The binder covers a mostly helical surface of the transcription antitermination protein NusB from Chloroflexota, where charged and polar side chains lie among hydrophobic ones and a few loop residues complete the site. It is a 63-residue minibinder that meets this surface with two helices.

Target sequence: MRVASVTIYPASFIFSRREIRSLVLQALCEYDSVDHDATQVLERILNEREVKGAIRGFAHDIVGQVLQNFPTVDNIIGDLAPDWPLMQIAVVDRNVLRMAIAELRWCGEKVPEKVIINEAVELSKRYGSESSPTFVNGVLGSHIKVGTAIYN

Starting binder: EIATPEEYREILDLHTALKDEVFAIRQSGSDSAADRARIAELEATASVLLDRMNQIGREYKAQ

Predicted structure:
């Protein structure tokens, strides 16, 4: 039985942070839906794609921060999208928000906020529904405004 | 009855592959009728897979 080979780039490709975020999203979706150990899921995906080098640390940092701060991240989403029970938010949208919020708040790499939001919107455009980019952009935009307003 | 974790992963992998193909076609800048038809086909299938992913997640949480 031949499983149609998904397009797999050769091991010599260098993965960008954008491409790594897509793998993180896949890991989080599997964790969220079928409750597999997210760290082990991420390792499987990284190994299958033959991701090499220090960029693996970027992926693990995001997943680790989501897991370490899981109740806080979900509470933030609930506060920013109060009309939507968390489990009624589509799985892609929910996990794009989780990883973006974790990256904005706790990841050690100094990525500008606008870049993080743009990457989250791009993930939602690529993998979500037609409504996903507007929803994700609105939630993350509100997150930054609330944080700024409260502390100013 | 409830999809296995392996079945979920296969659905997720296929959804990802279909969306990656849509993305590649759109990045090419093509607006041919063939490319539009291919995108429509891929998006329809991907939408079904995404609905299934959402359903599986809800079924697992209901256990």
């Amino acid at each position: 039985m031949r499983v149609a080979s998904v397009t797999i780039y050769p091991a010599s490709f260098i993965f960008s942070r954008r491409e790594i975020r897509s793998l993180v999203l896949q890991a989080l979706c599997e964790y969220d839906s079928v409750d597999h150990d997210a760290t082990q899921v991420l390792e499987r995906i990284l190994n299958e794609r033959e991701v090499k080098g220090a960029i693996r640390g970027f992926a693990h940092d995001i997943v680790g921060q989501v897991l370490q701060n899981f109740p806080t991240v979900d509470n933030i989403i609930g506060d920013l999208a109060p009309d939507w029970p968390l489990m009624q938010i589509a799985v892609v949208d929910r996990n794009v928000l989780r990883m973006a919020i974790a990256e904005l708040r706790w990841c050690g790499e100094k990525v500008p906020e606008k870049v993080i939001i743009n990457e989250a919107v791009e993930l939602s455009k690529r993998y979500g529904s037609e409504s996903s980019p507007t929803f994700v952009n609105g939630v993350l935009g509100s997150h930054i405004k609330v944080g700024t307003a409260i502390y100013n | 009855e409830i999809a296995t974790p392996e079945e979920y992963r296969e659905i997720l992998d296929l959804h990802t592959a279909l969306k990656d193909e849509v993305f590649a076609i759109r990045q090419s800048g093509s607006d041919s009728a063939a490319d539009r038809a291919r995108i429509a086909e891929l998006e329809a299938t991907a939408s079904v897979l995404l609905d299934r992913m959402n359903q599986i997640g809800r079924e697992y949480k209901a256990q």

Every structure and outcome here comes from computer modelling, and none has been checked in the laboratory. All changes are made in the binder. Each variant is built on the running best, initially the starting design, and compared with it.

What happens with D20G + K61H, one change in each helix?

Prediction: This variant is predicted to bind more weakly and is set aside. Binder D20 forms a salt bridge with target R126 and a hydrogen bond to target Y127, and glycine can make neither. H61 keeps the lysine's contacts with target M87 and the D32 backbone, adding another hydrogen bond to D32. Losing the aspartate is a plausible cause, especially as glycine also tends to destabilize helices, but the two changes are not separated.

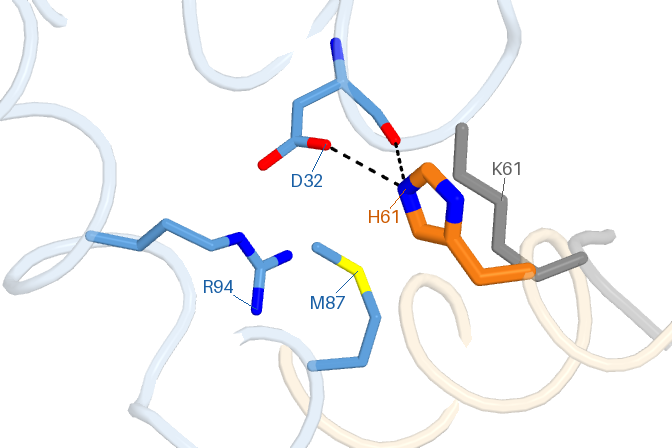
K61H beside target D32, M87 and R94, with the old side chain in gray, the new one in orange and target residues in blue. The close-ups each come from a single predicted structure, whose polar contacts are dashed; the discussion ignores those that don't recur across predictions.

How does Y60R, near the end of the second helix, fare?

Prediction: The design is predicted to bind more tightly, and R60 is carried forward. Arginine rests against target V34 just as tyrosine did, while binder L12 trades a contact with target Q26 for one with E30. These small differences do not clearly explain the gain.

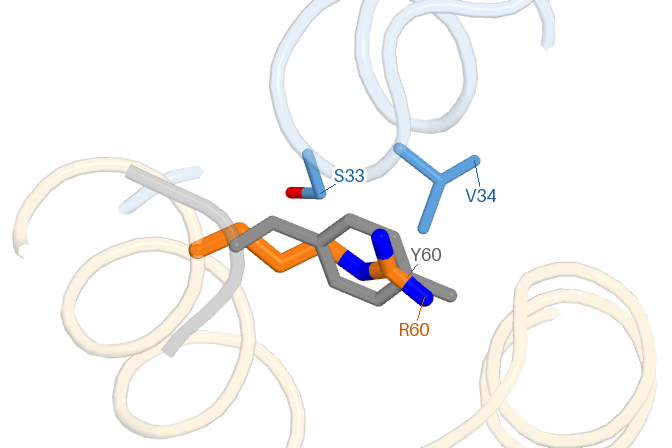
Y60R with target S33 and V34.

What does R9H do in the first helix?

Prediction: Weaker binding is expected, so R9 stays. The arginine sits close to the like charge of target R44 but forms a salt bridge with target E48. Histidine hydrogen-bonds to target E30 and R44 and no longer engages E48. A long, positive side chain may suit these acidic neighbors better than a short, mostly neutral one, despite the nearby repulsion.

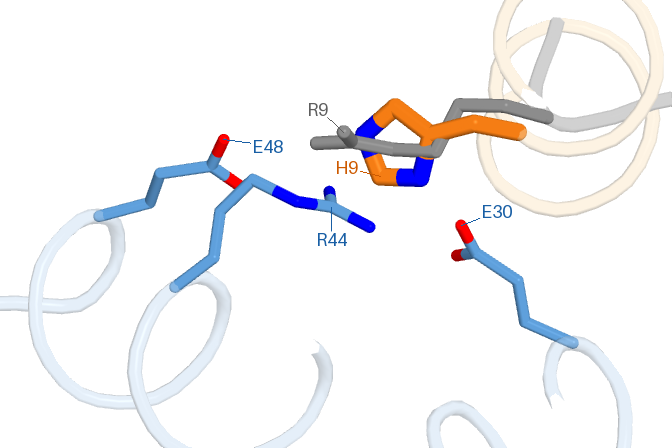
R9H among target E30, R44 and E48.

What follows from T16F + F23H, both in the first helix?

Prediction: The pair is predicted to bind more tightly and joins the running best. Binder T16 only grazes target Q26 and Y127, whereas the larger F16 lies against both and reaches target L25. H23 keeps the contact that phenylalanine had with target R126, and binder D13 gains a hydrogen bond to target Q26. Better filling of the space at position 16 is an appealing explanation, although the credit belongs to the pair.

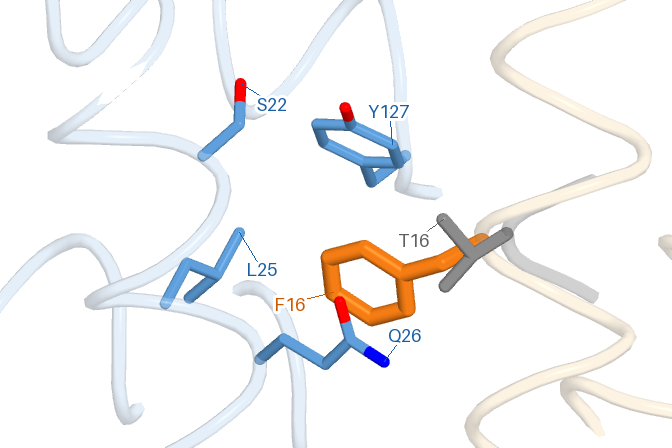
T16F with target S22, L25, Q26 and Y127.

What is the effect of N54G in the second helix?

Prediction: With glycine, the binder is predicted to bind more weakly, and N54 is retained. The asparagine touches target A90 and hydrogen-bonds to the backbone of target V91. Glycine makes no lasting contact, and binder M53 also loses touch with V91. The small amide probably helps to fix this helix against the target.

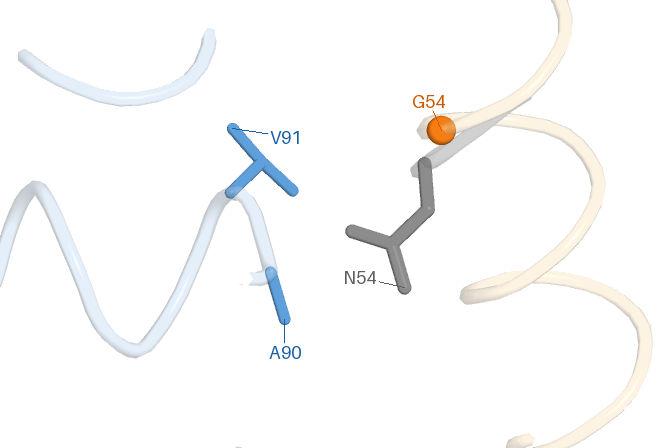
N54G next to target A90 and V91.

How does the first helix respond to the charge reversal K19E?

Prediction: Computed binding is about the same, and K19 remains. Both side chains lie against target R126 and Y127, and glutamate forms no salt bridge with the arginine. The position seems to use the carbon stretch of the side chain more than the charge at its tip.

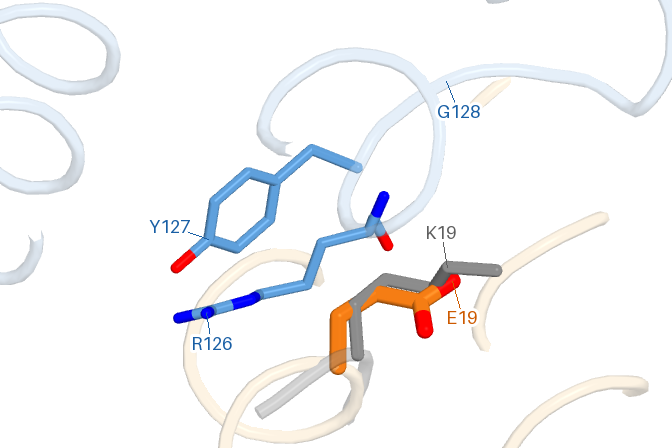
K19E with target R126, Y127 and G128.

What comes of D13N, which swaps an acid for an amide in the first helix?

Prediction: The variant is predicted to bind about as well as the running best, which keeps D13. Asparagine preserves the hydrogen bond to target Q26, and binder R9 picks up a salt bridge with target E30. At this stage, a neutral polar group appears to serve as well as a charged one.

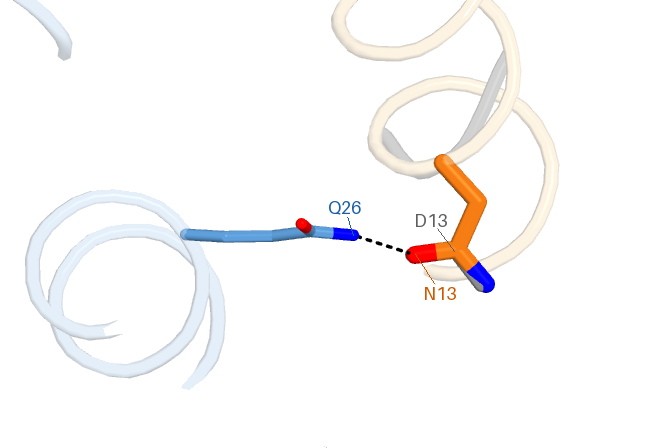
D13N beside target Q26.

What about F16Y, which adds a hydroxyl to the ring in the first helix?

Prediction: Little difference in binding is expected, so F16 stays. Tyrosine still lies against target Q26 and Y127. It gives up target L25, touches target S22 and makes hydrogen bonds to the backbone at S22 and Q26. The new polar contacts may simply offset the lost hydrophobic one and the cost of taking a hydroxyl out of water.

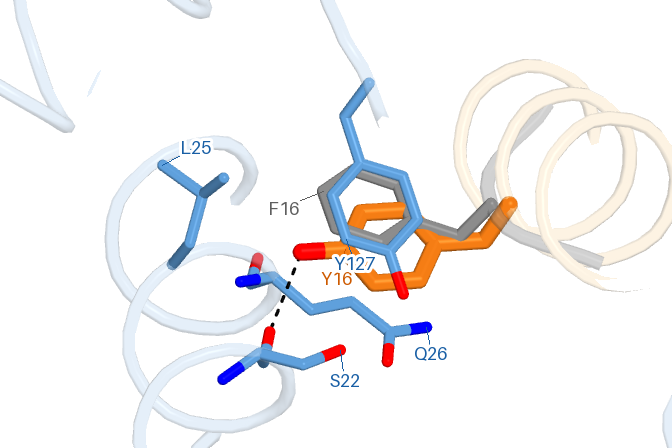
F16Y among target S22, L25, Q26 and Y127.

What happens when F16T + R60Y restores two starting residues?

Prediction: Binding is predicted to weaken, and the running best stands. T16 touches only target Q26, losing the ring's contacts with L25 and Y127, and binder D13 loses its hydrogen bond to Q26. Position 60 meets target V34 either way. Since this variant still has H23, the histidine cannot make up for both reversals, but their individual shares remain unknown.

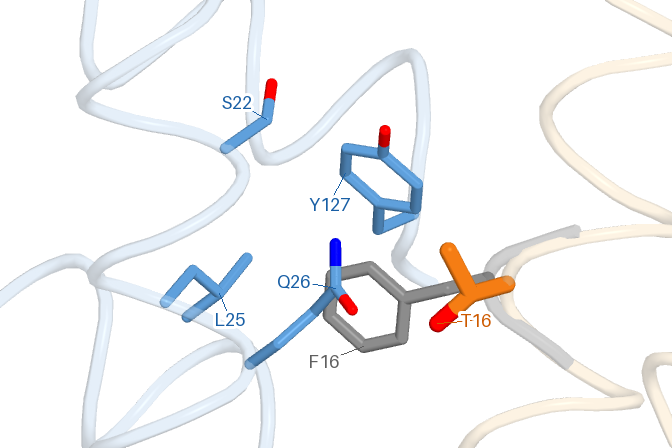
F16T with target S22, L25, Q26 and Y127.

How does F16I + K19V, on neighboring turns of the first helix, fare?

Prediction: This variant is predicted to bind much more weakly and is dropped. I16 contacts target Q26 and Y127 but not L25. V19 still meets target R126 and Y127, while binder D20 no longer rests against Y127. The contact differences look modest for so large a loss. Both new residues branch close to the backbone, which may fit poorly or destabilize the helix, and neither can be blamed alone.

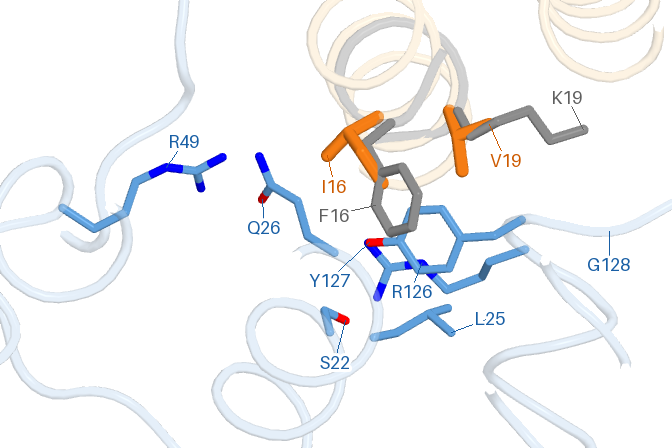
F16I + K19V with target S22, L25, Q26, R49, R126, Y127 and G128.

What does L50H do in the second helix?

Prediction: Modelled binding is essentially unchanged, and L50 is kept. Leucine sits against the target loop residues G128 and S129. Histidine only brushes these, along with target A90, V92 and Y127. The leucine's close fit therefore seems to contribute little, or several light contacts can replace it.

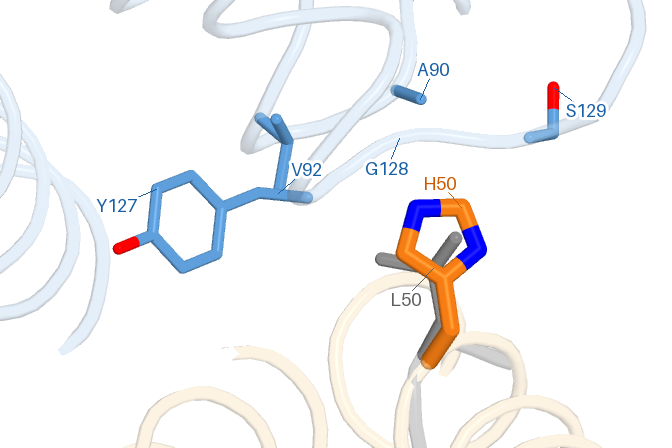
L50H near target A90, V92, Y127, G128 and S129.

What is the effect of G57Y, further along the second helix?

Prediction: The tyrosine variant is predicted to bind more tightly and becomes the running best. Glycine hardly reaches target S33, whereas Y57 fits against target D32, S33, M87, V91 and R94. The ring probably fills an empty space, and tyrosine's mix of nonpolar face and polar tip suits such varied neighbors. Replacing glycine may also steady the helix. Elsewhere, binder D13 gains a salt bridge with target R44, and binder M53 loses contact with target V91.

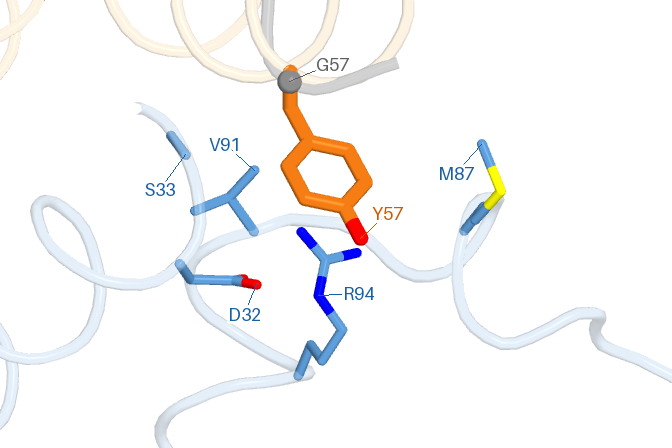
G57Y among target D32, S33, M87, V91 and R94.

What follows from Y8M, early in the first helix?

Prediction: Methionine is predicted to weaken binding, so Y8 stays. Both residues lie against target S33 and V34, but only tyrosine hydrogen-bonds to S33. Binder P5 also loses its contacts with target V34 and H36. The rigid ring and its hydrogen bond may together hold this end of the helix in position.

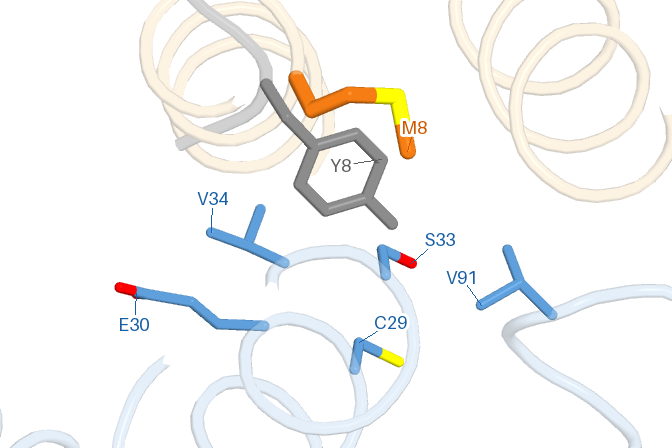
Y8M with target C29, E30, S33, V34 and V91.

How does the second helix respond to N54W?

Prediction: The design is predicted to bind more weakly, and N54 again remains. Tryptophan spreads over target Q88, I89 and A90 but loses the hydrogen bond to the target V91 backbone. Glycine lost that bond too, which suggests that a well-placed polar group matters more here than size.

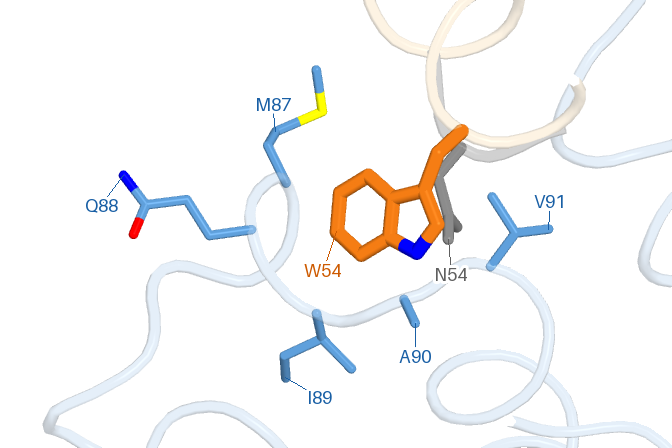
N54W beside target M87, Q88, I89, A90 and V91.

What comes of Y8I + K61V, one change in each helix?

Prediction: Weaker binding is predicted, and neither change is kept. I8 touches target V34 but loses both the contact and the hydrogen bond with S33. V61 retains target M87 but cannot hydrogen-bond to the target D32 backbone as lysine did. Binder Y57 also slips away from target S33. The result agrees with Y8M, although the change at position 61 may contribute as well.

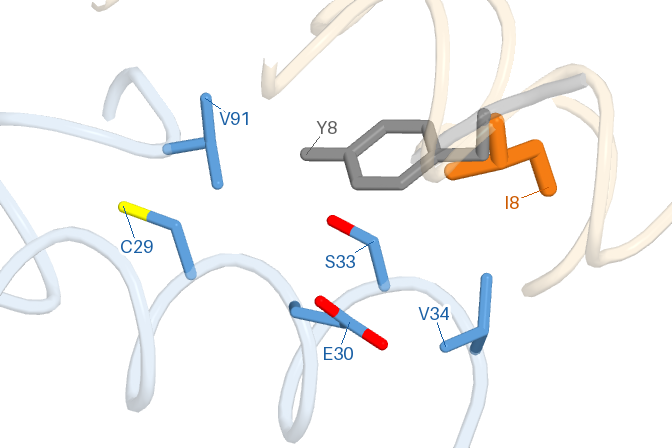
Y8I with target C29, E30, S33, V34 and V91.

What happens with P5N + R9Y at the start of the first helix?

Prediction: This pair is predicted to bind more weakly and is not adopted. N5 keeps the proline's contact with target V34 but not with H36. Y9 lies against target E30 and R44, as arginine did, and hydrogen-bonds to target E48. Binder D13 loses its salt bridge with target R44, and binder R60 loses contact with target V34. As with R9H, removing the positive charge may be costly, but the two changes cannot be told apart.

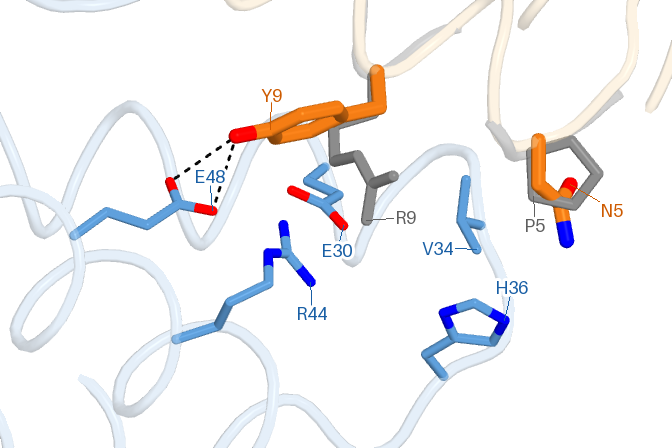
P5N + R9Y with target E30, V34, H36, R44 and E48.

The best design overall carries T16F + F23H + G57Y + Y60R. It is predicted to bind much more tightly than the starting design, and its interface is modelled with confidence.

Final binder: EIATPEEYREILDLHFALKDEVHAIRQSGSDSAADRARIAELEATASVLLDRMNQIYRERKAQ

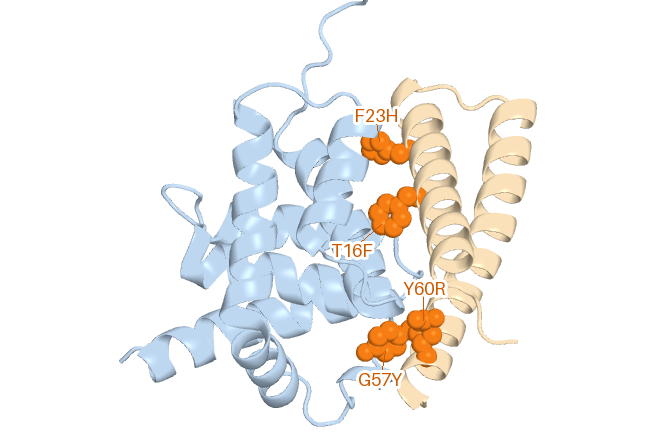
The whole final complex, with the target in pale blue, the binder in pale orange and the side chains that differ from the start as orange spheres.

Against this target, the predictions favor aromatic side chains where the starting binder leaves room. The clearest case is tyrosine at binder position 57, between target D32, S33, M87, V91 and R94. At position 16, phenylalanine or tyrosine suits the surface around target Q26 and Y127, though the evidence for a gain comes from paired changes.

The predictions also favor keeping specific polar contacts: binder Y8 with target S33, binder N54 with the target V91 backbone, and binder R9 near target E30 and E48. Arginine is preferred to tyrosine at position 60, for reasons that remain unclear. Binder P5, D20 and K61 are reasonable to keep, but each was changed only alongside another residue. There is more freedom elsewhere, with asparagine tolerated at position 13, glutamate at 19 and histidine at 50.

The changes to avoid, according to the models, are those that trade a hydrogen bond for bulk or hydrophobicity at positions 8 and 54, put glycine at 54 and possibly 20, or above all combine isoleucine at 16 with valine at 19.